A nanobody against an Archaeoglobus cupin domain-containing protein

The surface that the nanobody covered on this Archaeoglobus cupin domain-containing protein was a patch of strand and neighbouring loops. It was largely nonpolar, with aromatic rings, a proline and a glycine turn, and it had an acidic side chain on one flank. Every structure and every verdict on binding here came from computation, and none from experiment.

Target sequence, which may be one domain of the protein: MNVIIRREGEGEVVEGRGFKHIVKARTERMVVILTEMEPGAETDFYEHEGEEFRFVLYGKLECNVGGFVYELGWRDSMLHSSALPHKVKNIGKEKAIYLTVCSPPSDVLSEEGYF

Starting nanobody: QVQLQESGGGLVQPGGSLRLSCAASGTTFSPSFMGWYRQAPGKERELVASIHKAVPSRYAESVEGRFTISRDNVKNTLYLQMNSLKPEDTAMYYCRDFYRDSWGQGTQVTVSS

This is the structural model for those sequences.
Amino acid sequence: MNVIIRREGEGEVVEGRGFKHIVKARTERMVVILTEMEPGAETDFYEHEGEEFRFVLYGKLECNVGGFVYELGWRDSMLHSSALPHKVKNIGKEKAIYLTVCSPPSDVLSEEGYF
Amino acid sequence: QVQLQESGGGLVQPGGSLRLSCAASGTTFSPSFMGWYRQAPGKERELVASIHKAVPSRYAESVEGRFTISRDNVKNTLYLQMNSLKPEDTAMYYCRDFYRDSWGQGTQVTVSS
Repeated sequence: MNVIIRREGEGEVVEGRGFKHIVKARTERMVVILTEMEPGAETDFYEHEGEEFRFVLYGKLECNVGGFVYELGWRDSMLHSSALPHKVKNIGKEKAIYLTVCSPPSDVLSEEGYF
Repeated sequence: QVQLQESGGGLVQPGGSLRLSCAASGTTFSPSFMGWYRQAPGKERELVASIHKAVPSRYAESVEGRFTISRDNVKNTLYLQMNSLKPEDTAMYYCRDFYRDSWGQGTQVTVSS
């Protein structure tokens, strides 16, 4: 197995409305994404094969998974089937930062197929 | 754009049953991710059940085992079968298309002796 190091400021970046996904690692088995979200920003609903783990590094998130809503704050985590439609929103007043691990690697779309 | 119309609400005694319907129009395909919400007086609207074609339906803990969400894709209609109704189930019930963020106008369910 090769060693993968992604320093601060490195990695493929996928930008959305008020959020930025930074790919820290991608292999055939997983993708690891750091996300920065401005206050009030939210993703579209996503659904894809596999499982995903989300860990909050800073701020407060509202996660809609399968229609049910969960609040996650500092150092909270969740694991769910990615086949459940899911959406993330920053409900705090400051930028939120969280880590996502998807296995197998997700194609968390825009239409361009980013990560 | 999808338009949603609920029906089937009414007054029922505790222990009774009701079946709510939500007719969807304005689309050539059945919405793939839908749910039923309820709002009791003075409370926030809460999800009761959700349905998606690719995963098992999900339920709020307070209704699991008593309520069943289903849909008829030919009629483009979402259903909520409510059994063993309790006074705390009294609320305005709404259907929602999650992807289009569309809501119906609601149907009142009142459980009272």

Residues are numbered sequentially along each chain, not by an antibody convention. In the starting model, the binder's Phe33 in CDR1 lay against target Phe45, Gly66 and Pro85, and its framework Leu47 covered target Gly67 and Phe68. CDR2 contributed Ser50, His52, Val55 and Arg58, with Val55 resting on target Ala83 and Leu84. From CDR3, Phe98 and Tyr99 both met target Phe45. Each trial was built on, and compared with, the best design up to that point, called the current lead.

Trial 1. Changing arginine 58 to methionine in CDR2 made the modelled interaction stronger. The arginine had rested on target Phe68 and hydrogen-bonded to target Tyr70. Methionine gave up that bond but kept Phe68 and also reached target Gly66 and Leu84. A flexible, uncharged side chain probably suited this greasy spot well enough to outweigh the lost polar contact. This variant became the current lead.

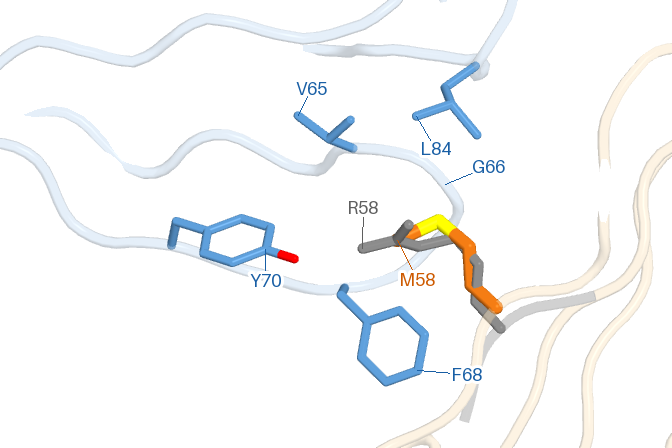
Arginine 58 to methionine, with the old side chain in gray, the new one in orange, and target Val65, Gly66, Phe68, Tyr70 and Leu84 in blue. Each close-up shows one of several predicted models, with close polar atoms joined by dashes; some don't hold up in repeat predictions, and the text doesn't count them.

Trial 2. Proline 31 to serine in CDR1, together with lysine 53 to aspartate in CDR2, left predicted affinity essentially unchanged. Neither position held a steady contact with the target before or after, which may be why even a charge reversal passed unnoticed. The current lead was retained.

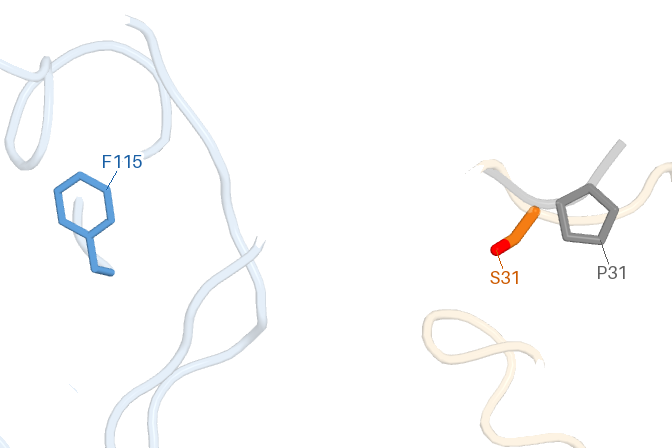
Proline 31 to serine, shown with target Phe115.

Trial 3. The mutation of phenylalanine 33 to isoleucine in CDR1 was predicted to impair binding severely. The ring had spanned target Phe45, Gly66 and Pro85, and with isoleucine the nanobody could no longer be placed reliably on the target. Hydrophobicity alone was evidently not enough: a short, branched side chain probably cannot replace a flat ring lying against glycine and proline. Phe33 stayed.

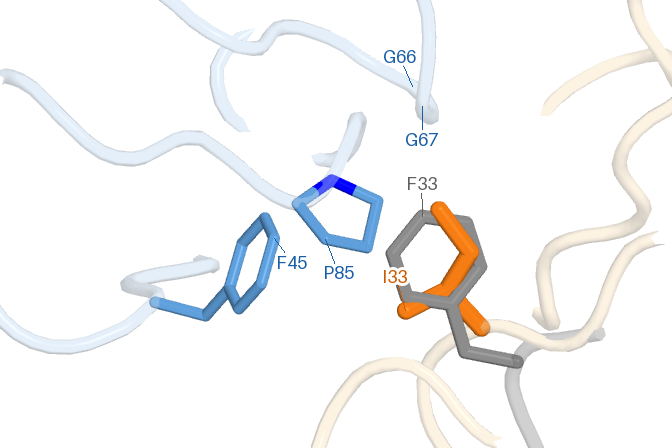
Phenylalanine 33 to isoleucine beside target Phe45, Gly66, Gly67 and Pro85.

Trial 4. With phenylalanine 29 to glutamate in CDR1, the modelled interaction was about as strong as before. Neither side chain engaged the target in any lasting way. Elsewhere, the binder's Tyr99 picked up some packing against target Glu47, but this brought no clear benefit, and the mutation was not kept.

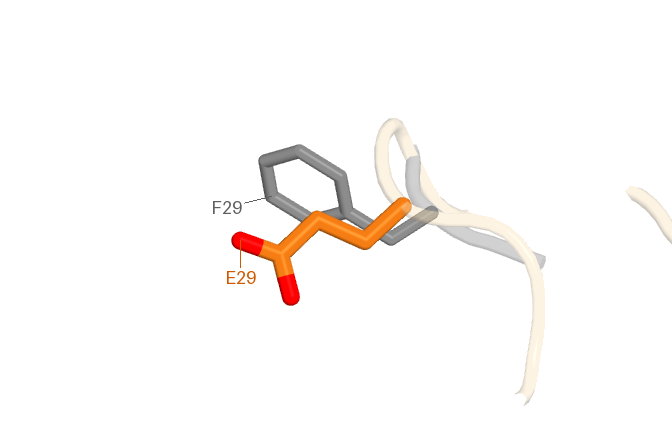
Phenylalanine 29 to glutamate, with no target residue near enough to be drawn.

Trial 5. Predicted affinity was much lower when tyrosine 59 to aspartate in CDR2 was paired with tyrosine 99 to histidine in CDR3. Tyr59 had only grazed target Phe68, whereas Tyr99 had leaned on target Phe45 and hydrogen-bonded to target Glu47. The variant had no dependable binding geometry and was dropped. The shorter histidine may have been unable to serve both of those partners, but the effects of the two mutations could not be separated.

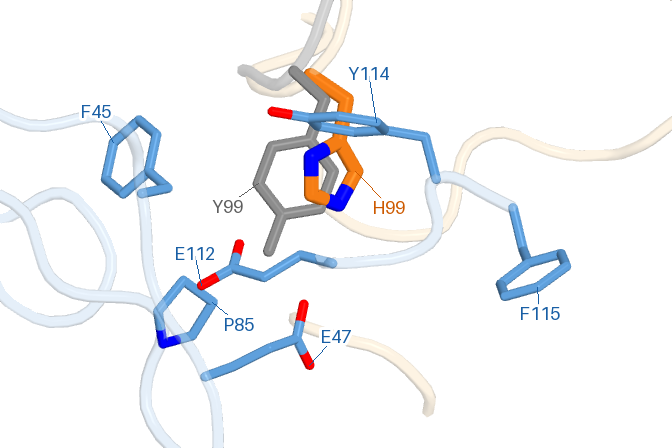
Tyrosine 99 to histidine, with the variant laid onto the earlier design's pose, near target Phe45, Glu47 and Pro85.

Trial 6. Phenylalanine 98 to leucine in CDR3 made no appreciable difference to predicted binding. In the current lead the ring lay against target Gly67, and leucine merely brushed Gly67 and Phe45. That a looser contact cost so little suggested that this ring carried less of the load than the binder's Phe33. With nothing gained, Phe98 remained.

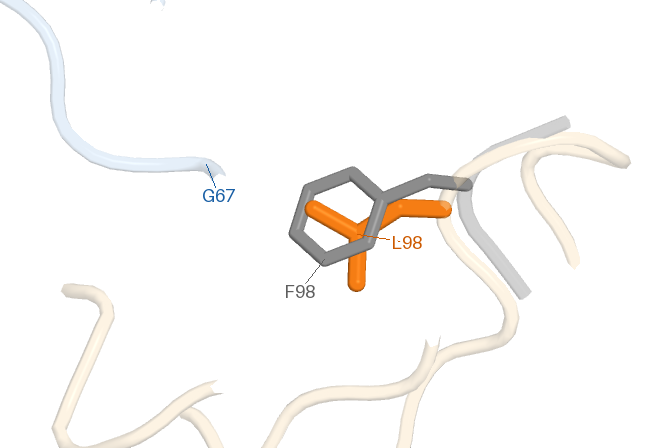
Phenylalanine 98 to leucine next to target Gly67.

Trial 7. Changing serine 32 to leucine in CDR1 left the modelled interaction much as it was. Although it sat next to the binder's Phe33, this position made no persistent contact with the target as either residue. The extra nonpolar surface apparently found no partner, and the current lead stood.

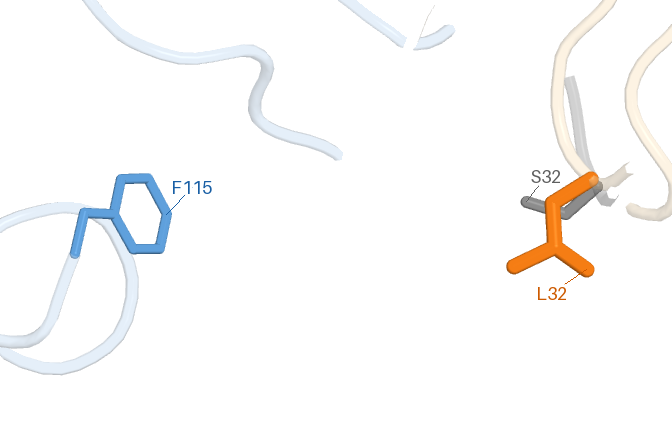
Serine 32 to leucine, shown with target Phe115.

Trial 8. Tyrosine 99 to tryptophan in CDR3 weakened the modelled interaction. The larger ring still met target Phe45 and now reached target Pro85, but the hydrogen bond to target Glu47 was gone. Tyrosine probably suits this site because it can offer a ring to the phenylalanine while placing a hydroxyl by the carboxylate. Added packing did not appear to make up for that, so the tyrosine was kept.

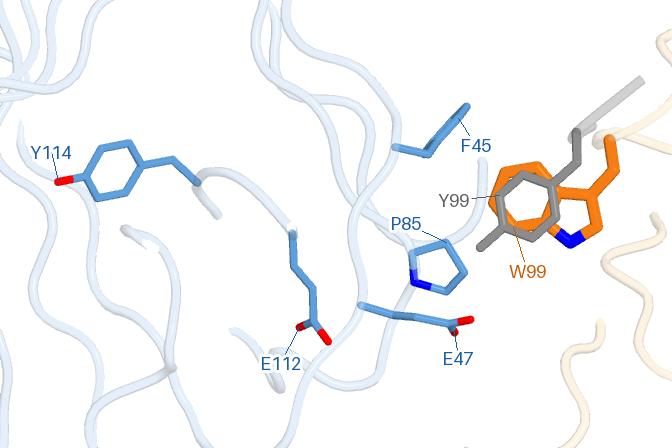
Tyrosine 99 to tryptophan among target Phe45, Glu47, Pro85, Glu112 and Tyr114.

Trial 9. Predicted affinity fell sharply with serine 50 to aspartate in CDR2. The serine had hydrogen-bonded to the backbone of target Gly66, and the aspartate variant yielded no trustworthy model of the complex. A small, neutral hydroxyl can sit close against a backbone turn. Aspartate is larger, costly to bury and unable to donate a hydrogen bond when ionized, any of which might explain the loss. The mutation was discarded.

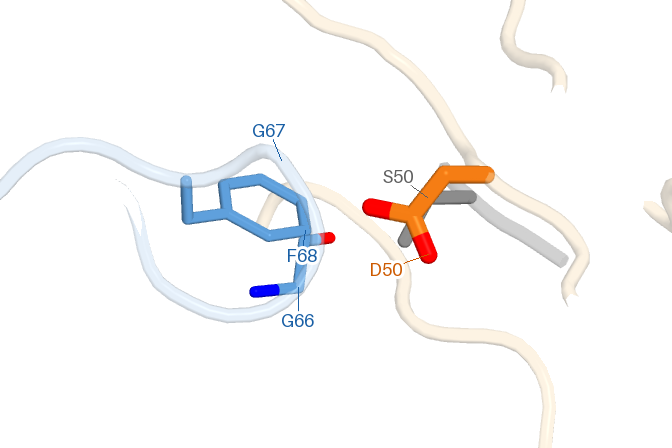
Serine 50 to aspartate beside target Gly66, Gly67 and Phe68.

Trial 10. Phenylalanine 33 to lysine in CDR1, combined with tyrosine 99 to glutamate in CDR3, was predicted to impair binding greatly. Both rings that had flanked target Phe45 were replaced by charges, and the nanobody found no well-defined position. Glutamate would also have brought a like charge toward target Glu47, formerly the tyrosine's hydrogen-bond partner. Either mutation might have sufficed, and neither was carried forward.

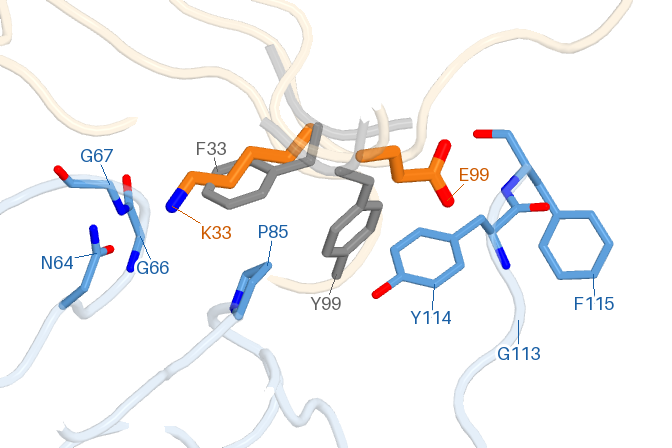
Phenylalanine 33 to lysine and tyrosine 99 to glutamate, laid onto the earlier design's pose, with target residues including Gly66, Gly67, Pro85 and Tyr114.

Trial 11. The modelled interaction became far weaker with serine 32 to methionine in CDR1 and serine 50 to histidine in CDR2. Ser32 had made no steady contact, Ser50 had bonded to the backbone of target Gly66, and the variant could not be docked with confidence. Since position 32 had tolerated leucine while position 50 had not tolerated aspartate, crowding by the histidine was the likelier cause, though it was not tested alone. Both serines stayed.

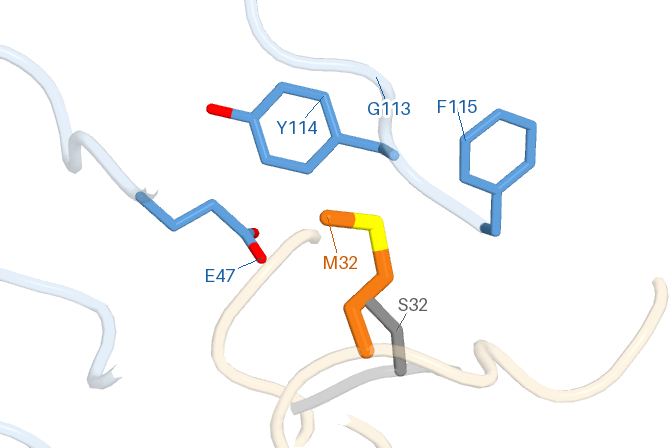
Serine 32 to methionine, laid onto the earlier design's pose, with target Glu47, Gly113, Tyr114 and Phe115.

Trial 12. Serine 30 to valine in CDR1 and tyrosine 59 to arginine in CDR2 together lowered predicted affinity. Position 30 remained out of regular contact with the target, and arginine skimmed target Phe68 just as the tyrosine had. The contacts did not explain the decline, and the current lead was unchanged.

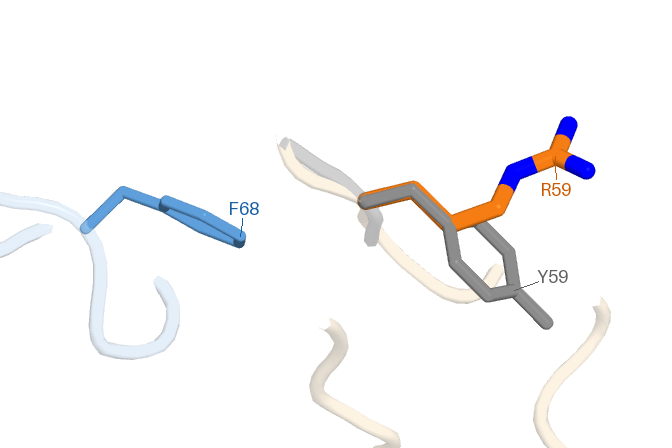
Tyrosine 59 to arginine near target Phe68.

Trial 13. Histidine 52 to phenylalanine and alanine 54 to lysine, both in CDR2, were together predicted to improve binding. The histidine had hydrogen-bonded to target Glu47 and rested on target Pro85. Phenylalanine lost the bond but lay against both residues, plausibly making a good nonpolar cover for the proline and the glutamate's aliphatic stem. Position 54 had no stable contact as either residue, although lysine could have helped through longer-range attraction to acidic target residues. The gain therefore belonged to the pair, and both joined Met58 in the current lead.

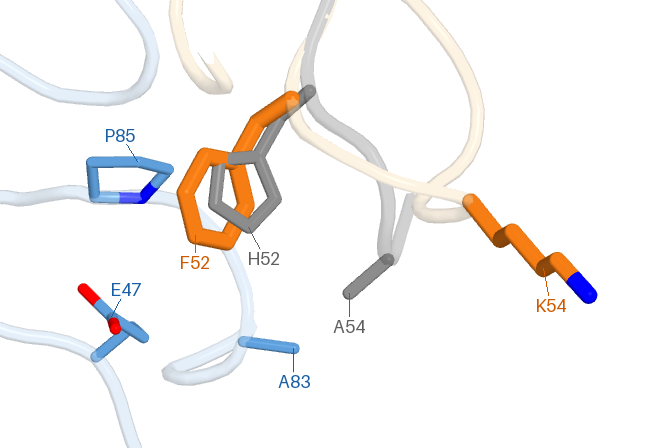
Histidine 52 to phenylalanine and alanine 54 to lysine, with target Glu47, Ala83 and Pro85.

Trial 14. On its own, tyrosine 59 to tryptophan in CDR2 made the modelled interaction much weaker. Either ring made only glancing contact with target Phe68, yet the nanobody shifted on the target. The local contact could not account for this; perhaps Tyr59 helped to hold the adjoining part of CDR2 in shape. The tyrosine was retained.

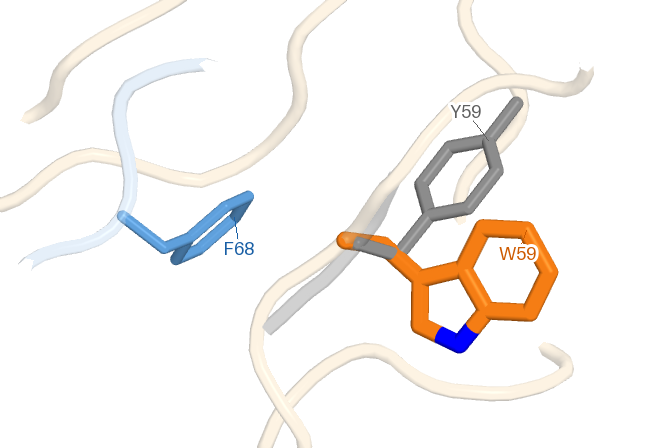
Tyrosine 59 to tryptophan near target Phe68.

Trial 15. Pairing phenylalanine 52 to proline in CDR2 with phenylalanine 98 to tyrosine in CDR3 gave a much lower predicted affinity. Proline still touched target Pro85 but no longer reached Glu47, while Tyr98 kept target Gly67 and added Phe45. Lost coverage and a constrained backbone at position 52 offered one explanation, but an awkwardly buried hydroxyl at position 98 could not be excluded. The pair was set aside.

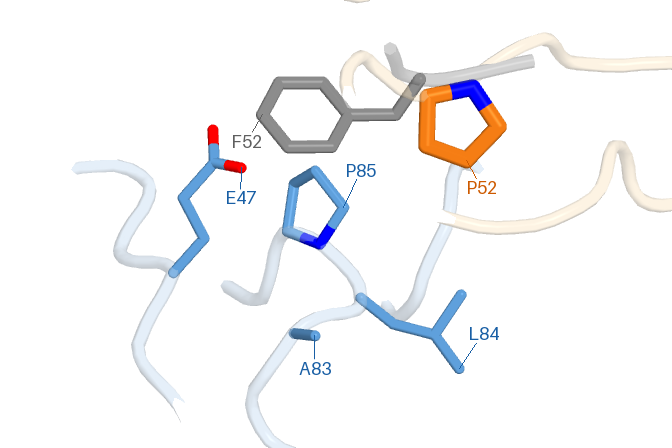
Phenylalanine 52 to proline beside target Glu47, Ala83, Leu84 and Pro85.

Trial 16. Phenylalanine 52 to isoleucine in CDR2, along with tyrosine 99 to aspartate in CDR3, was predicted to impair binding heavily. The two rings had covered target Phe45, Glu47 and Pro85 between them, and without them no convincing complex emerged. Lost aromatic packing and repulsion between the aspartate and target Glu47 could both have contributed. Neither mutation was adopted.

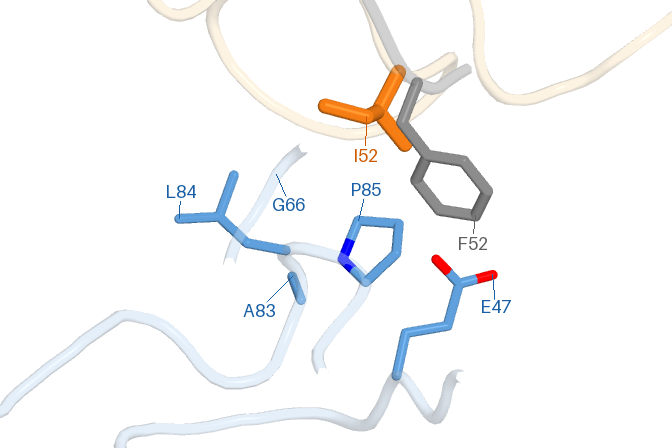
Phenylalanine 52 to isoleucine, with target Glu47, Gly66, Ala83, Leu84 and Pro85.

The best design overall came from trial 13 and carried arginine 58 to methionine, histidine 52 to phenylalanine and alanine 54 to lysine. Its predicted affinity was far higher than that of the starting nanobody, although the modelled interface was only moderately confident.

Final nanobody: QVQLQESGGGLVQPGGSLRLSCAASGTTFSPSFMGWYRQAPGKERELVASIFKKVPSMYAESVEGRFTISRDNVKNTLYLQMNSLKPEDTAMYYCRDFYRDSWGQGTQVTVSS

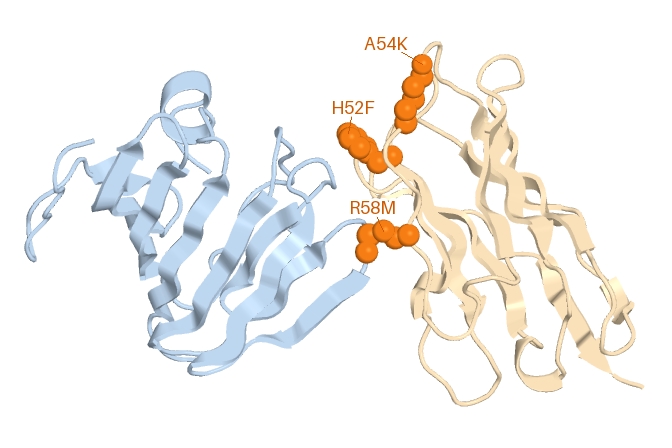
The whole final complex, with the target in pale blue, the binder in pale orange, and the side chains that differ from the start as orange spheres.

On this target, the predictions favored a mostly nonpolar binder face with carefully placed hydroxyls. Around target Phe45, Glu47 and Pro85 they favored aromatic rings: phenylalanine at binder position 33, a tyrosine able to bond to Glu47 at 99, and phenylalanine at 52, in company with Lys54. The backbone of target Gly66 was best served by the small serine at binder position 50. The surface formed by target Val65, Gly66, Phe68 and Leu84 suited a flexible, uncharged methionine at 58. Binder Leu47, Val55, Ala60 and Phe98 completed the interface, though only Phe98 was varied, and leucine did about as well there.

The predictions argued against removing the ring at binder position 33, putting charge or bulk at 50, or replacing Tyr99, even with a larger ring. Tyr59 was also best left alone despite its slight contact, since every variant that changed it had lower predicted affinity. Mutations confined to positions off the interface, at 29, 31, 32 and 53, offered no predicted gain.